The target was the THUMP domain-containing protein from Giardia intestinalis.

Target sequence: MGKRWVHGRRRMQETGSSEKVPDGCNGILVTSACLDSRTVTKSVVRVLHDYVPAFSLLREECATLEDELAALTQDKGRLVAVPTGVRGFIFVGWARDPRYPDANTVVDCLRKALAEERSFYQVSRIYPVLVTSGFRTTEIHRGTNRVVSVYLGALENADSSIKDLYTKERPLLIKVSASVRHNTSCDVGVVEREVSNAALAAAQALGWHVSIMPAGSDAFLIINVCKTTTYYTMRGDDCKVSYAAVVSQ

Starting nanobody, numbered sequentially along the chain: QVQLQESGGGLVQAGGSLRLSCTTSGLTSSTYNFSWFRQAPGEEREFVGAIYAYSGSTDYADSVKGRFTISRDNAKNTFYLQMNSLKTEDTAVYYCAAAPVGFSARRRIPSYWGQGTQVTVSS

Predicted starting complex, target first:
């Protein structure tokens, strides 16, 4: 869907151009030291097909242009690689569909690939992206509300009593971290403050007892701003990739 | 009520092998990641390894990688820790734990825990 630049970067601000990851997407954001983003993108897509059971049938079904057009009209679930506009940052998304696992589950599947696949050689982080949005304050508030709702909702769906583990005296501890690349209109400290405030409000509205803490966290709310798109990650770890397993192969 | 019960602990000589079992009840195995932790006297619980619900993928602490293997039998609601080439520093109480998908299997964040089983490795 969006594997190529269609317009120059100086025109993105005017239109929400085809170079921009759409709002409301889910997928994975992968960081790599490799300068050839096309090679890394191909490797990430292949690994997703090979290691995520729900994705394995997609390669076999998309053999022709006719199959690709049918998938667009029937929402058959396709991996879509979209440029982030930042070298070494690759986004691969898929449809929000009950047939497909959420981004957190997908990242768990990739742990086996880290142990087995040389194509992951220079990957440093794999972020499960639950939501995307624009980068302005109102968009970040809405995106933060969405990612917190998606994460806490998924926990409640998996275990309707999980919320009871957290009280006013022992809240769910959330660490917020942000990074901003290729956007001079966006201050990382402001993003972290706005995300922290929005996350507290969202969780409280859902009846959760939470607190924002710099350390000792139960959950990590990680925000990556790449040019005009904000990628929202929420999960139980900091998404670092351990190269010890990869090197030993 | 979610319950986890470890078994299979005991005394074994260094270089030996032991298999621990964790029997689960009151949870849906497809929505939980399962992990093993251990705790030596006077130390904090440390992560040993995990098995992830959706893919069946496994993850191990560096100190046990290559020696320990985690597996599961969904029909028996049981998870296993096969421990080979045991060392005296592997002596600890071993705990199984379950956390919903979306929580980290590697951290000691509150989840459902078993009561523990003692493993003692003698020289």
């Amino acid at each position: 869907m969006g594997k190529r630049w269609v317009h120059g970067r100086r025109r993105m601000q005017e239109t929400g151009s085809s170079e921009k990851v759409p709002d409301g997407c889910n997928g994975i954001l992968v960081t790599s030291a490799c300068l050839d983003s096309r090679t890394v993108t191909k490797s990430v897509v292949r690994v997703l097909h090979d290691y995520v059971p729900a994705f394995s049938l997609l390669r076999e079904e998309c053999a022709t242009l006719e199959d690709e057009l049918a998938a667009l009209t029937q929402d058959k679930g396709r991996l879509v690689a979209v440029p982030t506009g930042v070298r070494g940052f690759i986004f691969v998304g898929w449809a929000r569909d009950p047939r497909y696992p959420d981004a957190n589950t997908v990242v768990d599947c990739l742990r086996k690939a880290l142990a087995e696949e040389r194509s992951f050689y220079q990957v440093s982080r794999i972020y499960p992206v639950l939501v995307t949005s624009g980068f302005r304050t109102t968009e970040i508030h809405r995106g933060t509300n969405r990612v917190v709702s998606v994460y806490l909702g998924a926990l409640e769906n998996a275990d309707s009593s999980i919320k009871d583990l957290y009280t006013k005296e022992r809240p769910l501890l959330i660490k917020v971290s942000a990074s901003v690349r290729h956007n001079t209109s966006c201050d990382v400290g402001v993003v972290e403050r706005e995300v922290s405030n929005a996350a507290l409000a969202a969780a409280q509205a859902l009846g959760w007892h939470v607190s924002i803490m710099p350390a000792g966290s139960d959950a990590f709310l990680i925000i990556n701003v790449c040019k005009t798109t904000t990628y929202y990650t929420m999960r139980g770890d900091d998404c670092k990739v351990s190269y010890a397993a990869v090197v030993s192969q | 009520q979610v319950q986890l019960q470890e078994s299979g602990g005991g005394l074994v000589q260094a270089g030996g092998s032991l298999r621990l079992s964790c029997t689960t009840s009151g949870l849906t195995s497809s929505t939980y990641n399962f992990s093993w932790f251990r705790q030596a006297p006077g130390e904090e619980r440390e992560f040993v390894g995990a098995i992830y619900a959706y893919s069946g993928s496994t993850d191990y602490a560096d100190s046990v990688k290559g020696r320990f293997t985690i597996s599961r039998d969904n029909a028996k609601n049981t998870f296993y820790l096969q421990m080979n080439s045991l060392k005296t520093e592997d002596t600890a109480v071993y705990y199984c734990a379950a956390a919903p998908v979306g929580f980290s299997a590697r951290r000691r964040i509150p989840s459902y825990w078993g009561q523990g089983t003692q493993v003692t490795v003698s020289s």

All structures and effects on binding described here came from computational prediction, and none was measured in the laboratory.

The first step was G102L, in the binder's CDR3. The starting design could not be placed reliably on the target, so the glycine had no assignable partners. The mutant underperformed the start in silico. Its position was also uncertain, which left no contacts to explain the drop.

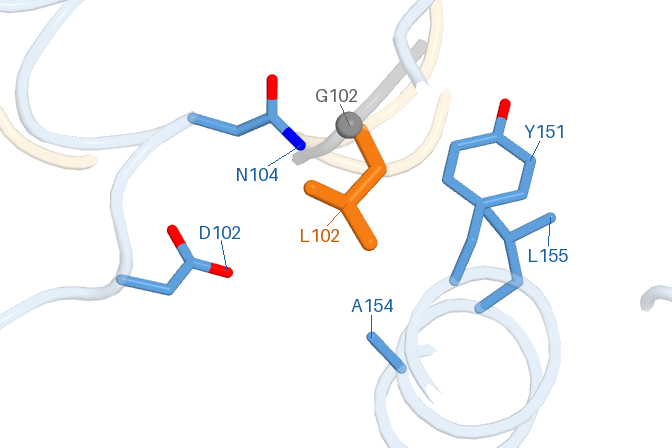
G102L near target N104, Y151 and L155, with the old side chain in gray, the new one in orange and target residues in blue. Each close-up shows one of several predicted models, with close polar atoms joined by dashes; the description keeps to bonds found in a majority of the models.

F103K replaced the neighbouring aromatic residue, likewise without known partners, with a flexible, positively charged one. Predicted binding was reduced. The model again failed to settle on a binding mode, so the cause remained open.

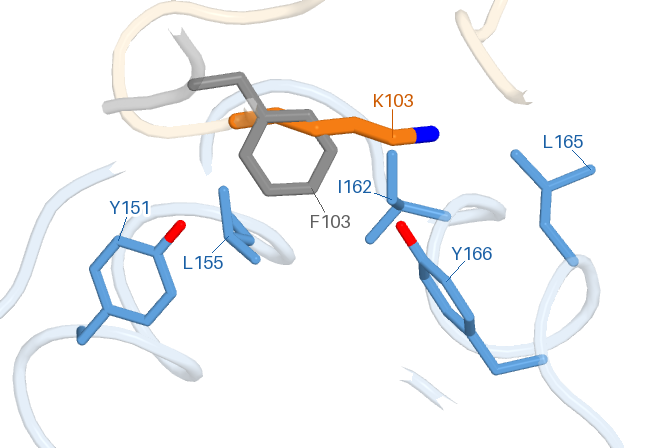
F103K, with target L155, I162 and L165.

Further along CDR3, R107I exchanged an arginine with no defined contacts for a branched hydrophobic side chain. This too underperformed in silico and gave no dependable complex to interpret. The starting sequence remained the running best.

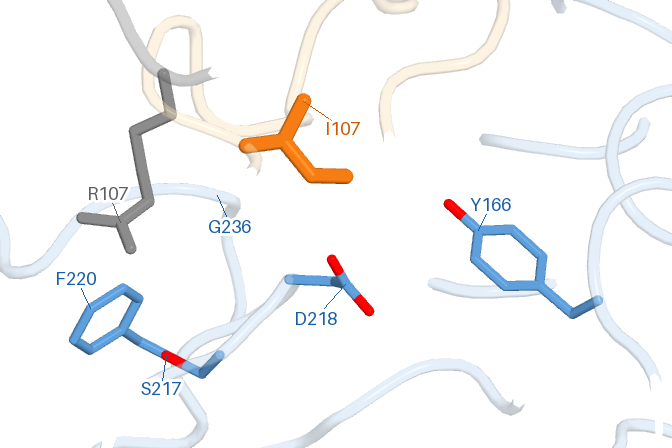
R107I, with target S217, D218 and F220.

The next step, S104N+I109N, put asparagine at two CDR3 positions whose partners were still undefined. Predicted binding improved, and the pair was carried forward as the running best. The nanobody now had a credible placement, with its N104 lying against target D237 and its N109 just grazing target S217 and D218. Amide side chains plausibly suited these polar, acidic loops, although the step could not separate the two mutations.

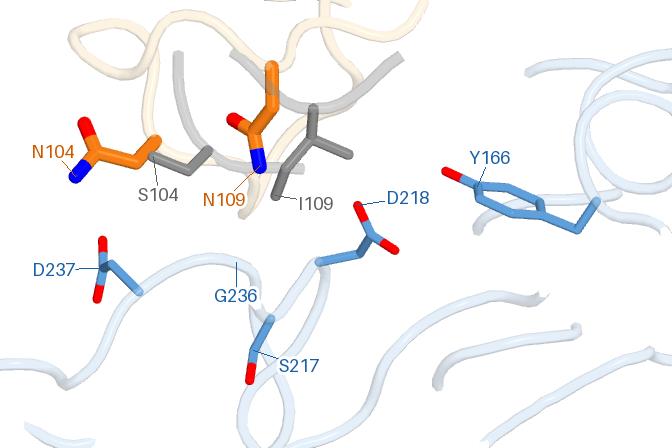
S104N+I109N, with target S217, D218, G236 and D237.

T31N+N104S changed a CDR1 threonine that rested on target A158 and reverted the asparagine that lay against target D237. The combination underperformed the running best in silico. Binder N31 added a hydrogen bond to the A158 backbone, and S104 touched target G236 and D237. Among other rearrangements, however, binder N33 lost its hydrogen bond to target D108, and binder P100 left target L155. Those losses may have outweighed the gains, but neither mutation could be blamed alone.

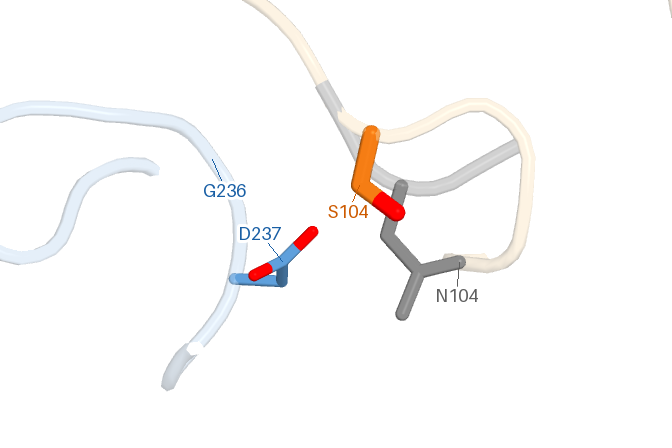
N104S, with target G236 and D237.

In CDR2, Y54L removed a tyrosine that contacted target P53, P101, T105 and C109 and hydrogen-bonded to the backbone of target A54. Predicted binding fell sharply. The complex was no longer well defined, probably because leucine could supply neither the broad ring surface nor the hydroxyl.

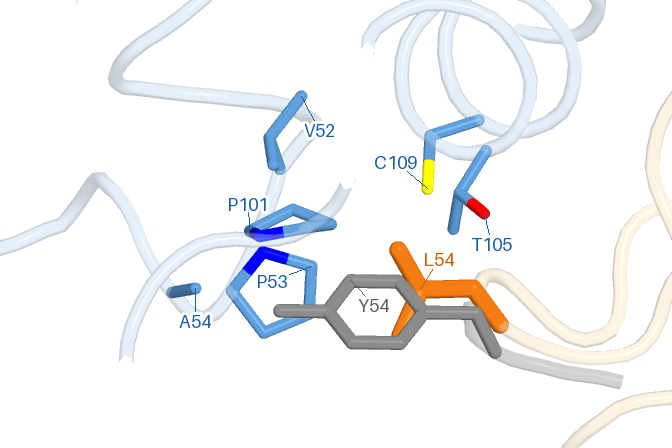
Y54L, with target P53, A54, P101, T105 and C109.

Y32A cut back a CDR1 tyrosine that both leaned on target D159 and hydrogen-bonded to it. The mutant underperformed in silico by a wide margin. No reliable placement survived, suggesting that the tyrosine's hold on this aspartate helped to anchor the nanobody.

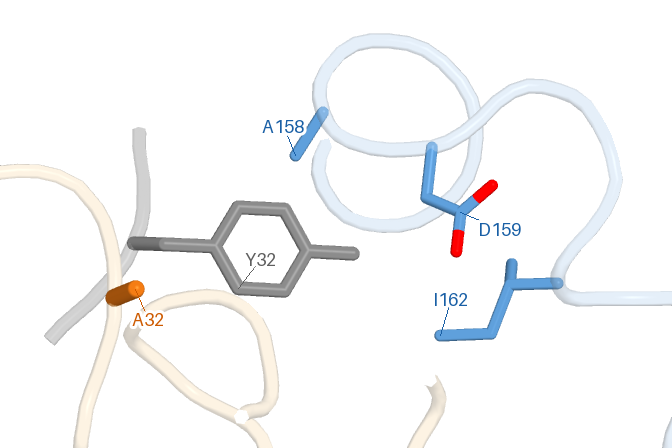
Y32A, with target A158, D159 and I162.

Y32R+S57A changed the same D159-bound tyrosine, along with a CDR2 serine that sat against target K112. Predicted binding was greatly reduced. The model again lost its grip on the binding mode. Arginine could in principle have paired with D159, so a complementary charge may have been a poor substitute for the ring, though S57A could also have contributed.

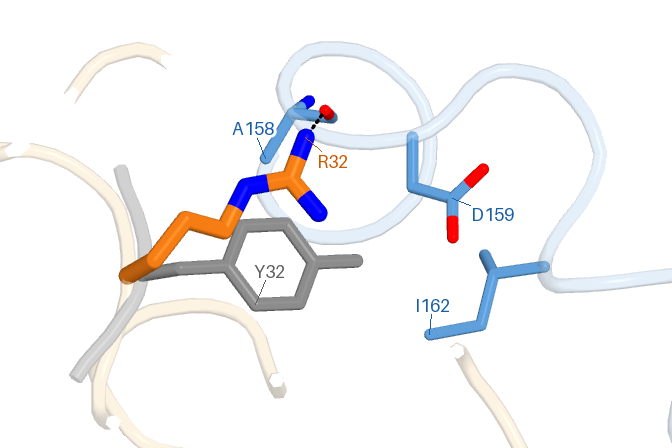
Y32R, with target A158, D159 and I162.

G102L was then tried on the running best, where the glycine's backbone hydrogen-bonded to target D108 and to the backbone of target G236. The design strongly underperformed in silico. With no trustworthy complex, the reason could only be guessed: a bulky hydrophobic side chain may have disturbed a stretch of loop that approached the target through its main chain.

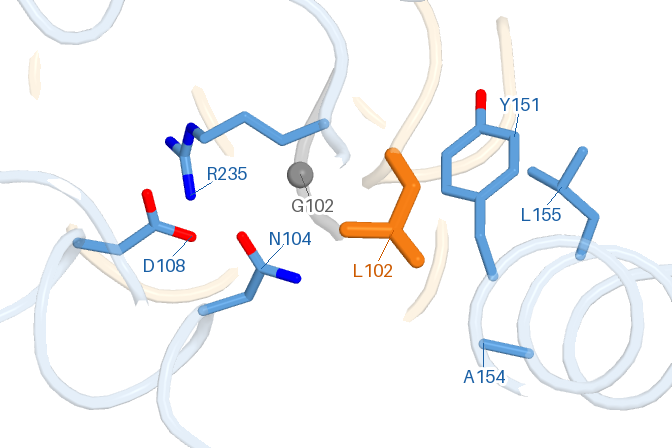
G102L, with target N104, D108, Y151 and L155.

F103L followed, at a phenylalanine that rested on target L155. Predicted binding improved greatly, and this became the running best. The leucine reached both L155 and I162 of the target, and the nanobody shifted. Binder G102 gained a backbone hydrogen bond to target Y151, binder P100 met target D159, and binder S57 met target R111. In exchange, binder N33 and Y52 lost hydrogen bonds to target D108 and R111, respectively. The smaller aliphatic side chain probably let CDR3 seat better on this hydrophobic patch, which would also fit the earlier poor showing of lysine.

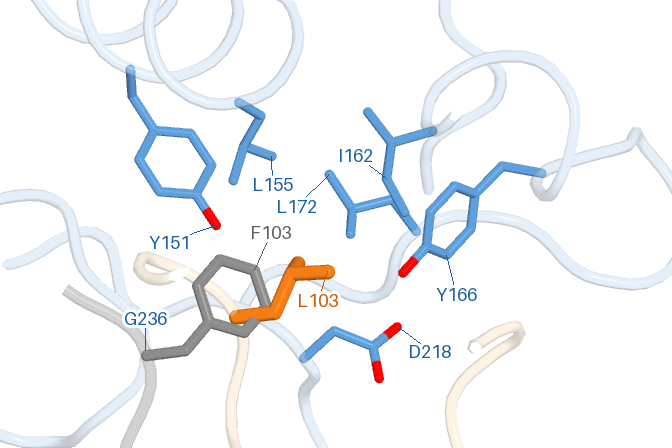
F103L, with target Y151, L155, I162 and L172.

S111P altered a CDR3 serine that only brushed target L165. It outperformed the running best in silico and was kept. The proline settled against target I162 and binder S57 picked up target K112, while binder P110 moved off target L165 and Y166. Proline probably helped by presenting a nonpolar ring to I162, and perhaps also by stiffening the loop.

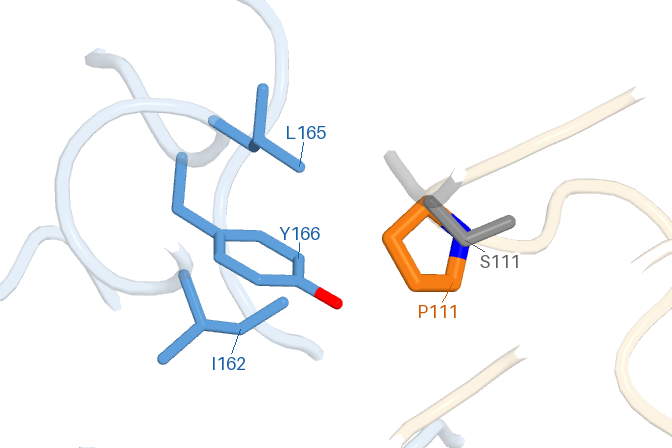
S111P, with target I162, L165 and Y166.

Y54D+Y112R replaced two binder tyrosines with charged residues. Y54 now lay against target T105 and D108, while Y112, at the end of CDR3, hydrogen-bonded to target D159 and contacted both it and L165. Predicted binding was reduced. The new arginine formed a salt bridge with D159 and a hydrogen bond to target S161, but gave up L165. The new aspartate lost T105 and stayed beside D108, a like charge, and binder S57 lost target K112. Either mutation could have been responsible, and the salt bridge evidently did not make up the cost.

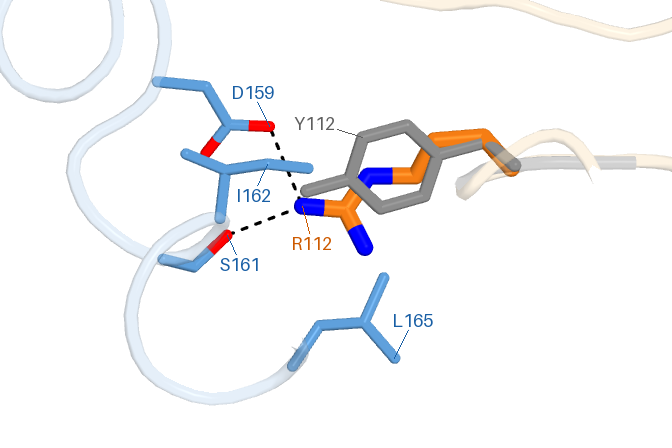
Y112R, with target D159, S161, I162 and L165.

Next came P100R+Y112W, which changed a CDR3 proline lying on target D159 and I162, together with the tyrosine spanning target D159 and L165. This design fell far behind the running best in silico. R100 kept only I162 and W112 only L165, so both had let go of D159, and binder Y32 no longer leaned on it either. Binder L103 left I162, while binder R107 lost a hydrogen bond to the target G216 backbone and came near the like-charged target R170. The pair seemed to have unseated CDR3 well beyond the mutated positions.

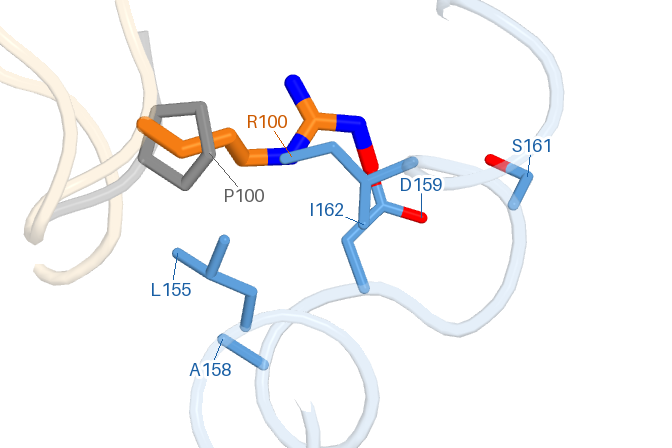
P100R, with target L155, D159 and I162.

Back in CDR2, S55M lengthened a serine that made only glancing contact with target D108, R111 and K112. Predicted binding was essentially unchanged, and the mutation was not retained. Methionine lay against target C109 and K112 and made a backbone hydrogen bond to the latter, but binder Y52 and S57 both lost target R111. The gains and losses appeared to cancel.

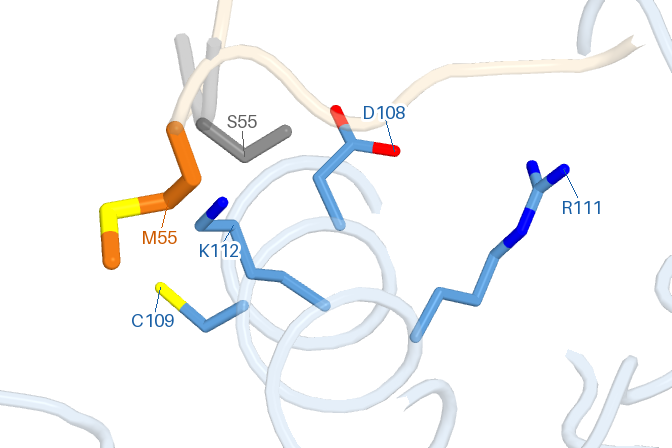
S55M, with target D108, C109, R111 and K112.

Y112W was then tested alone, replacing the tyrosine that engaged target D159 and L165. It underperformed in silico. Tryptophan kept a hydrogen bond to D159 and the contact with L165, but no longer fitted closely against the aspartate, and binder S57 lost target K112. Tyrosine's shape therefore seemed to matter as well as its hydrogen bond. The drop was smaller than with P100R+Y112W, implying that P100R had added damage of its own in that pairing.

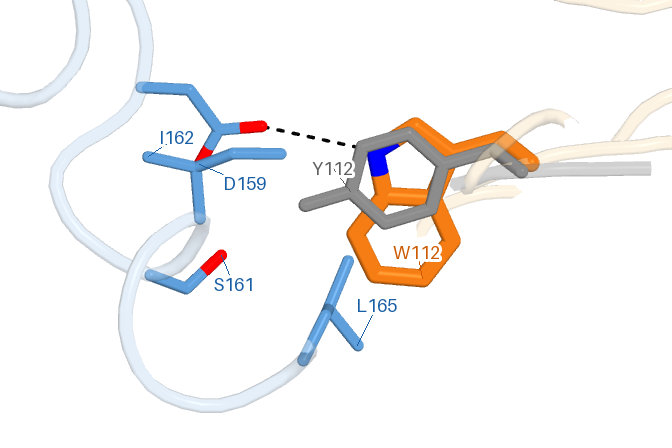
Y112W, with target D159, I162 and L165.

G102L returned in the shifted complex, where the glycine's backbone hydrogen-bonded to target Y151 and to the backbone of target G236. Predicted binding was reduced. Both bonds survived, and the leucine added contacts with target N104, Y151, A154 and L155. However, binder P100 moved from target D159 to L155, and binder Y52 and S57 lost target R111. There was room for leucine, but accommodating it apparently pulled other parts of the interface out of place.

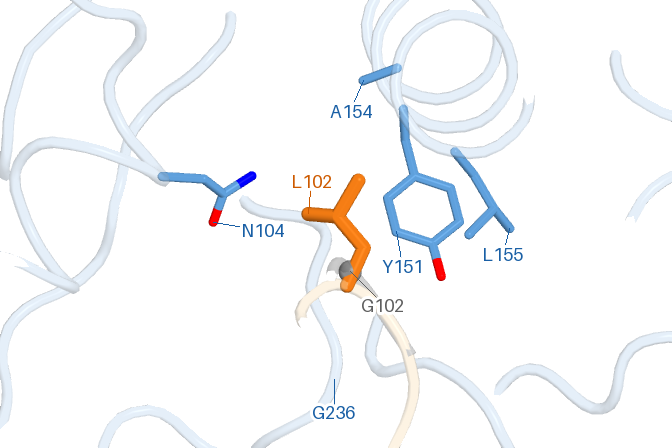
G102L, with target N104, Y151, A154, L155 and G236.

G102Q placed a polar side chain on that same glycine, with its backbone bonds to target Y151 and G236. It performed about as well as the running best in silico and was not adopted. Glutamine preserved those bonds and touched target Y151, A154 and L155. Binder P100 again traded D159 for L155, binder L103 lost target I162, and binder Y112 moved from target L165 to I162. Unlike leucine, glutamine spared the CDR2 contacts with target R111. That may explain why it was tolerated, and it argued against size alone being the problem.

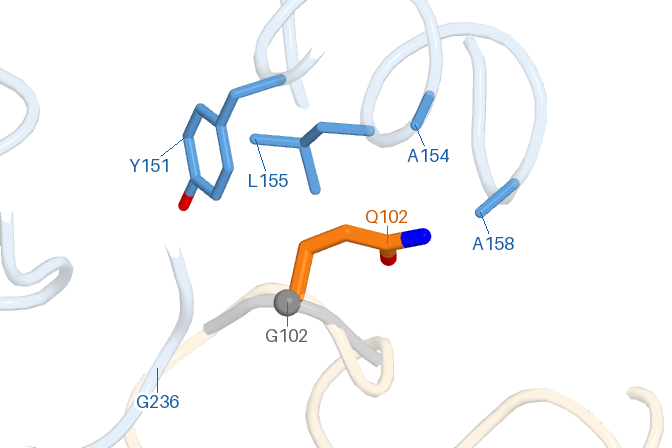
G102Q, with target Y151, A154, L155 and G236.

The best design overall was thus F103L+S104N+I109N+S111P, which far outperformed the start in silico and had a confidently modelled interface.

Final sequence: QVQLQESGGGLVQAGGSLRLSCTTSGLTSSTYNFSWFRQAPGEEREFVGAIYAYSGSTDYADSVKGRFTISRDNAKNTFYLQMNSLKTEDTAVYYCAAAPVGLNARRRNPPYWGQGTQVTVSS

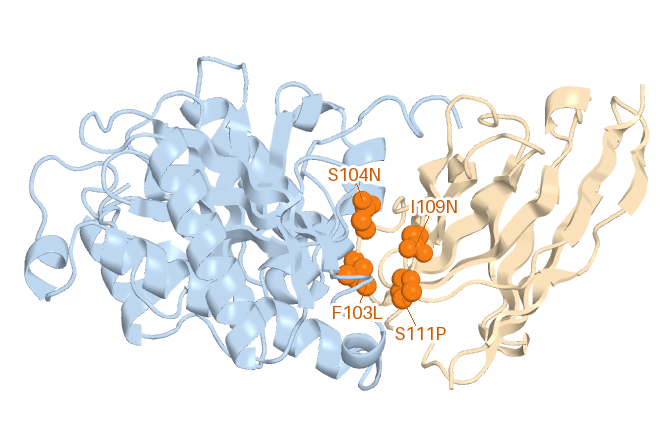
The whole final complex, with the target in pale blue, the binder in pale orange and the side chains that differ from the start as orange spheres.

Taken together, the predictions favored compact nonpolar side chains against the target's hydrophobic patch. Binder L103 covered target L155 and I162, and binder P100 and P111 also met I162. At neighbouring target D159, they favored tyrosines at binder positions 32 and 112, each combining a hydrogen bond with a close fit, and Y112 extending to target L165.

The target's loops were matched by polar groups. Binder G102 used its backbone to bond to target Y151 and G236, and binder N104 hydrogen-bonded to the backbones of target S217 and D218. Binder R107 formed a salt bridge with D218 and a hydrogen bond to the target G216 backbone. The benefit of N104 was never separated from that of N109. In CDR2, the models favored keeping the aromatic Y54 against target T105 and D108, with Y52 and S57 on target R111 and S57 also on target K112.

The predictions disfavored alanine at binder position 32, leucine at 54 or 102, and tryptophan at 112, as well as lysine at 103 and isoleucine at 107 in the starting design. Every design that put arginine in place of a ring near target D159 also did worse, though each carried a second mutation. Larger side chains such as methionine at 55 or glutamine at 102 brought no predicted gain, probably because their new contacts came at the expense of existing ones.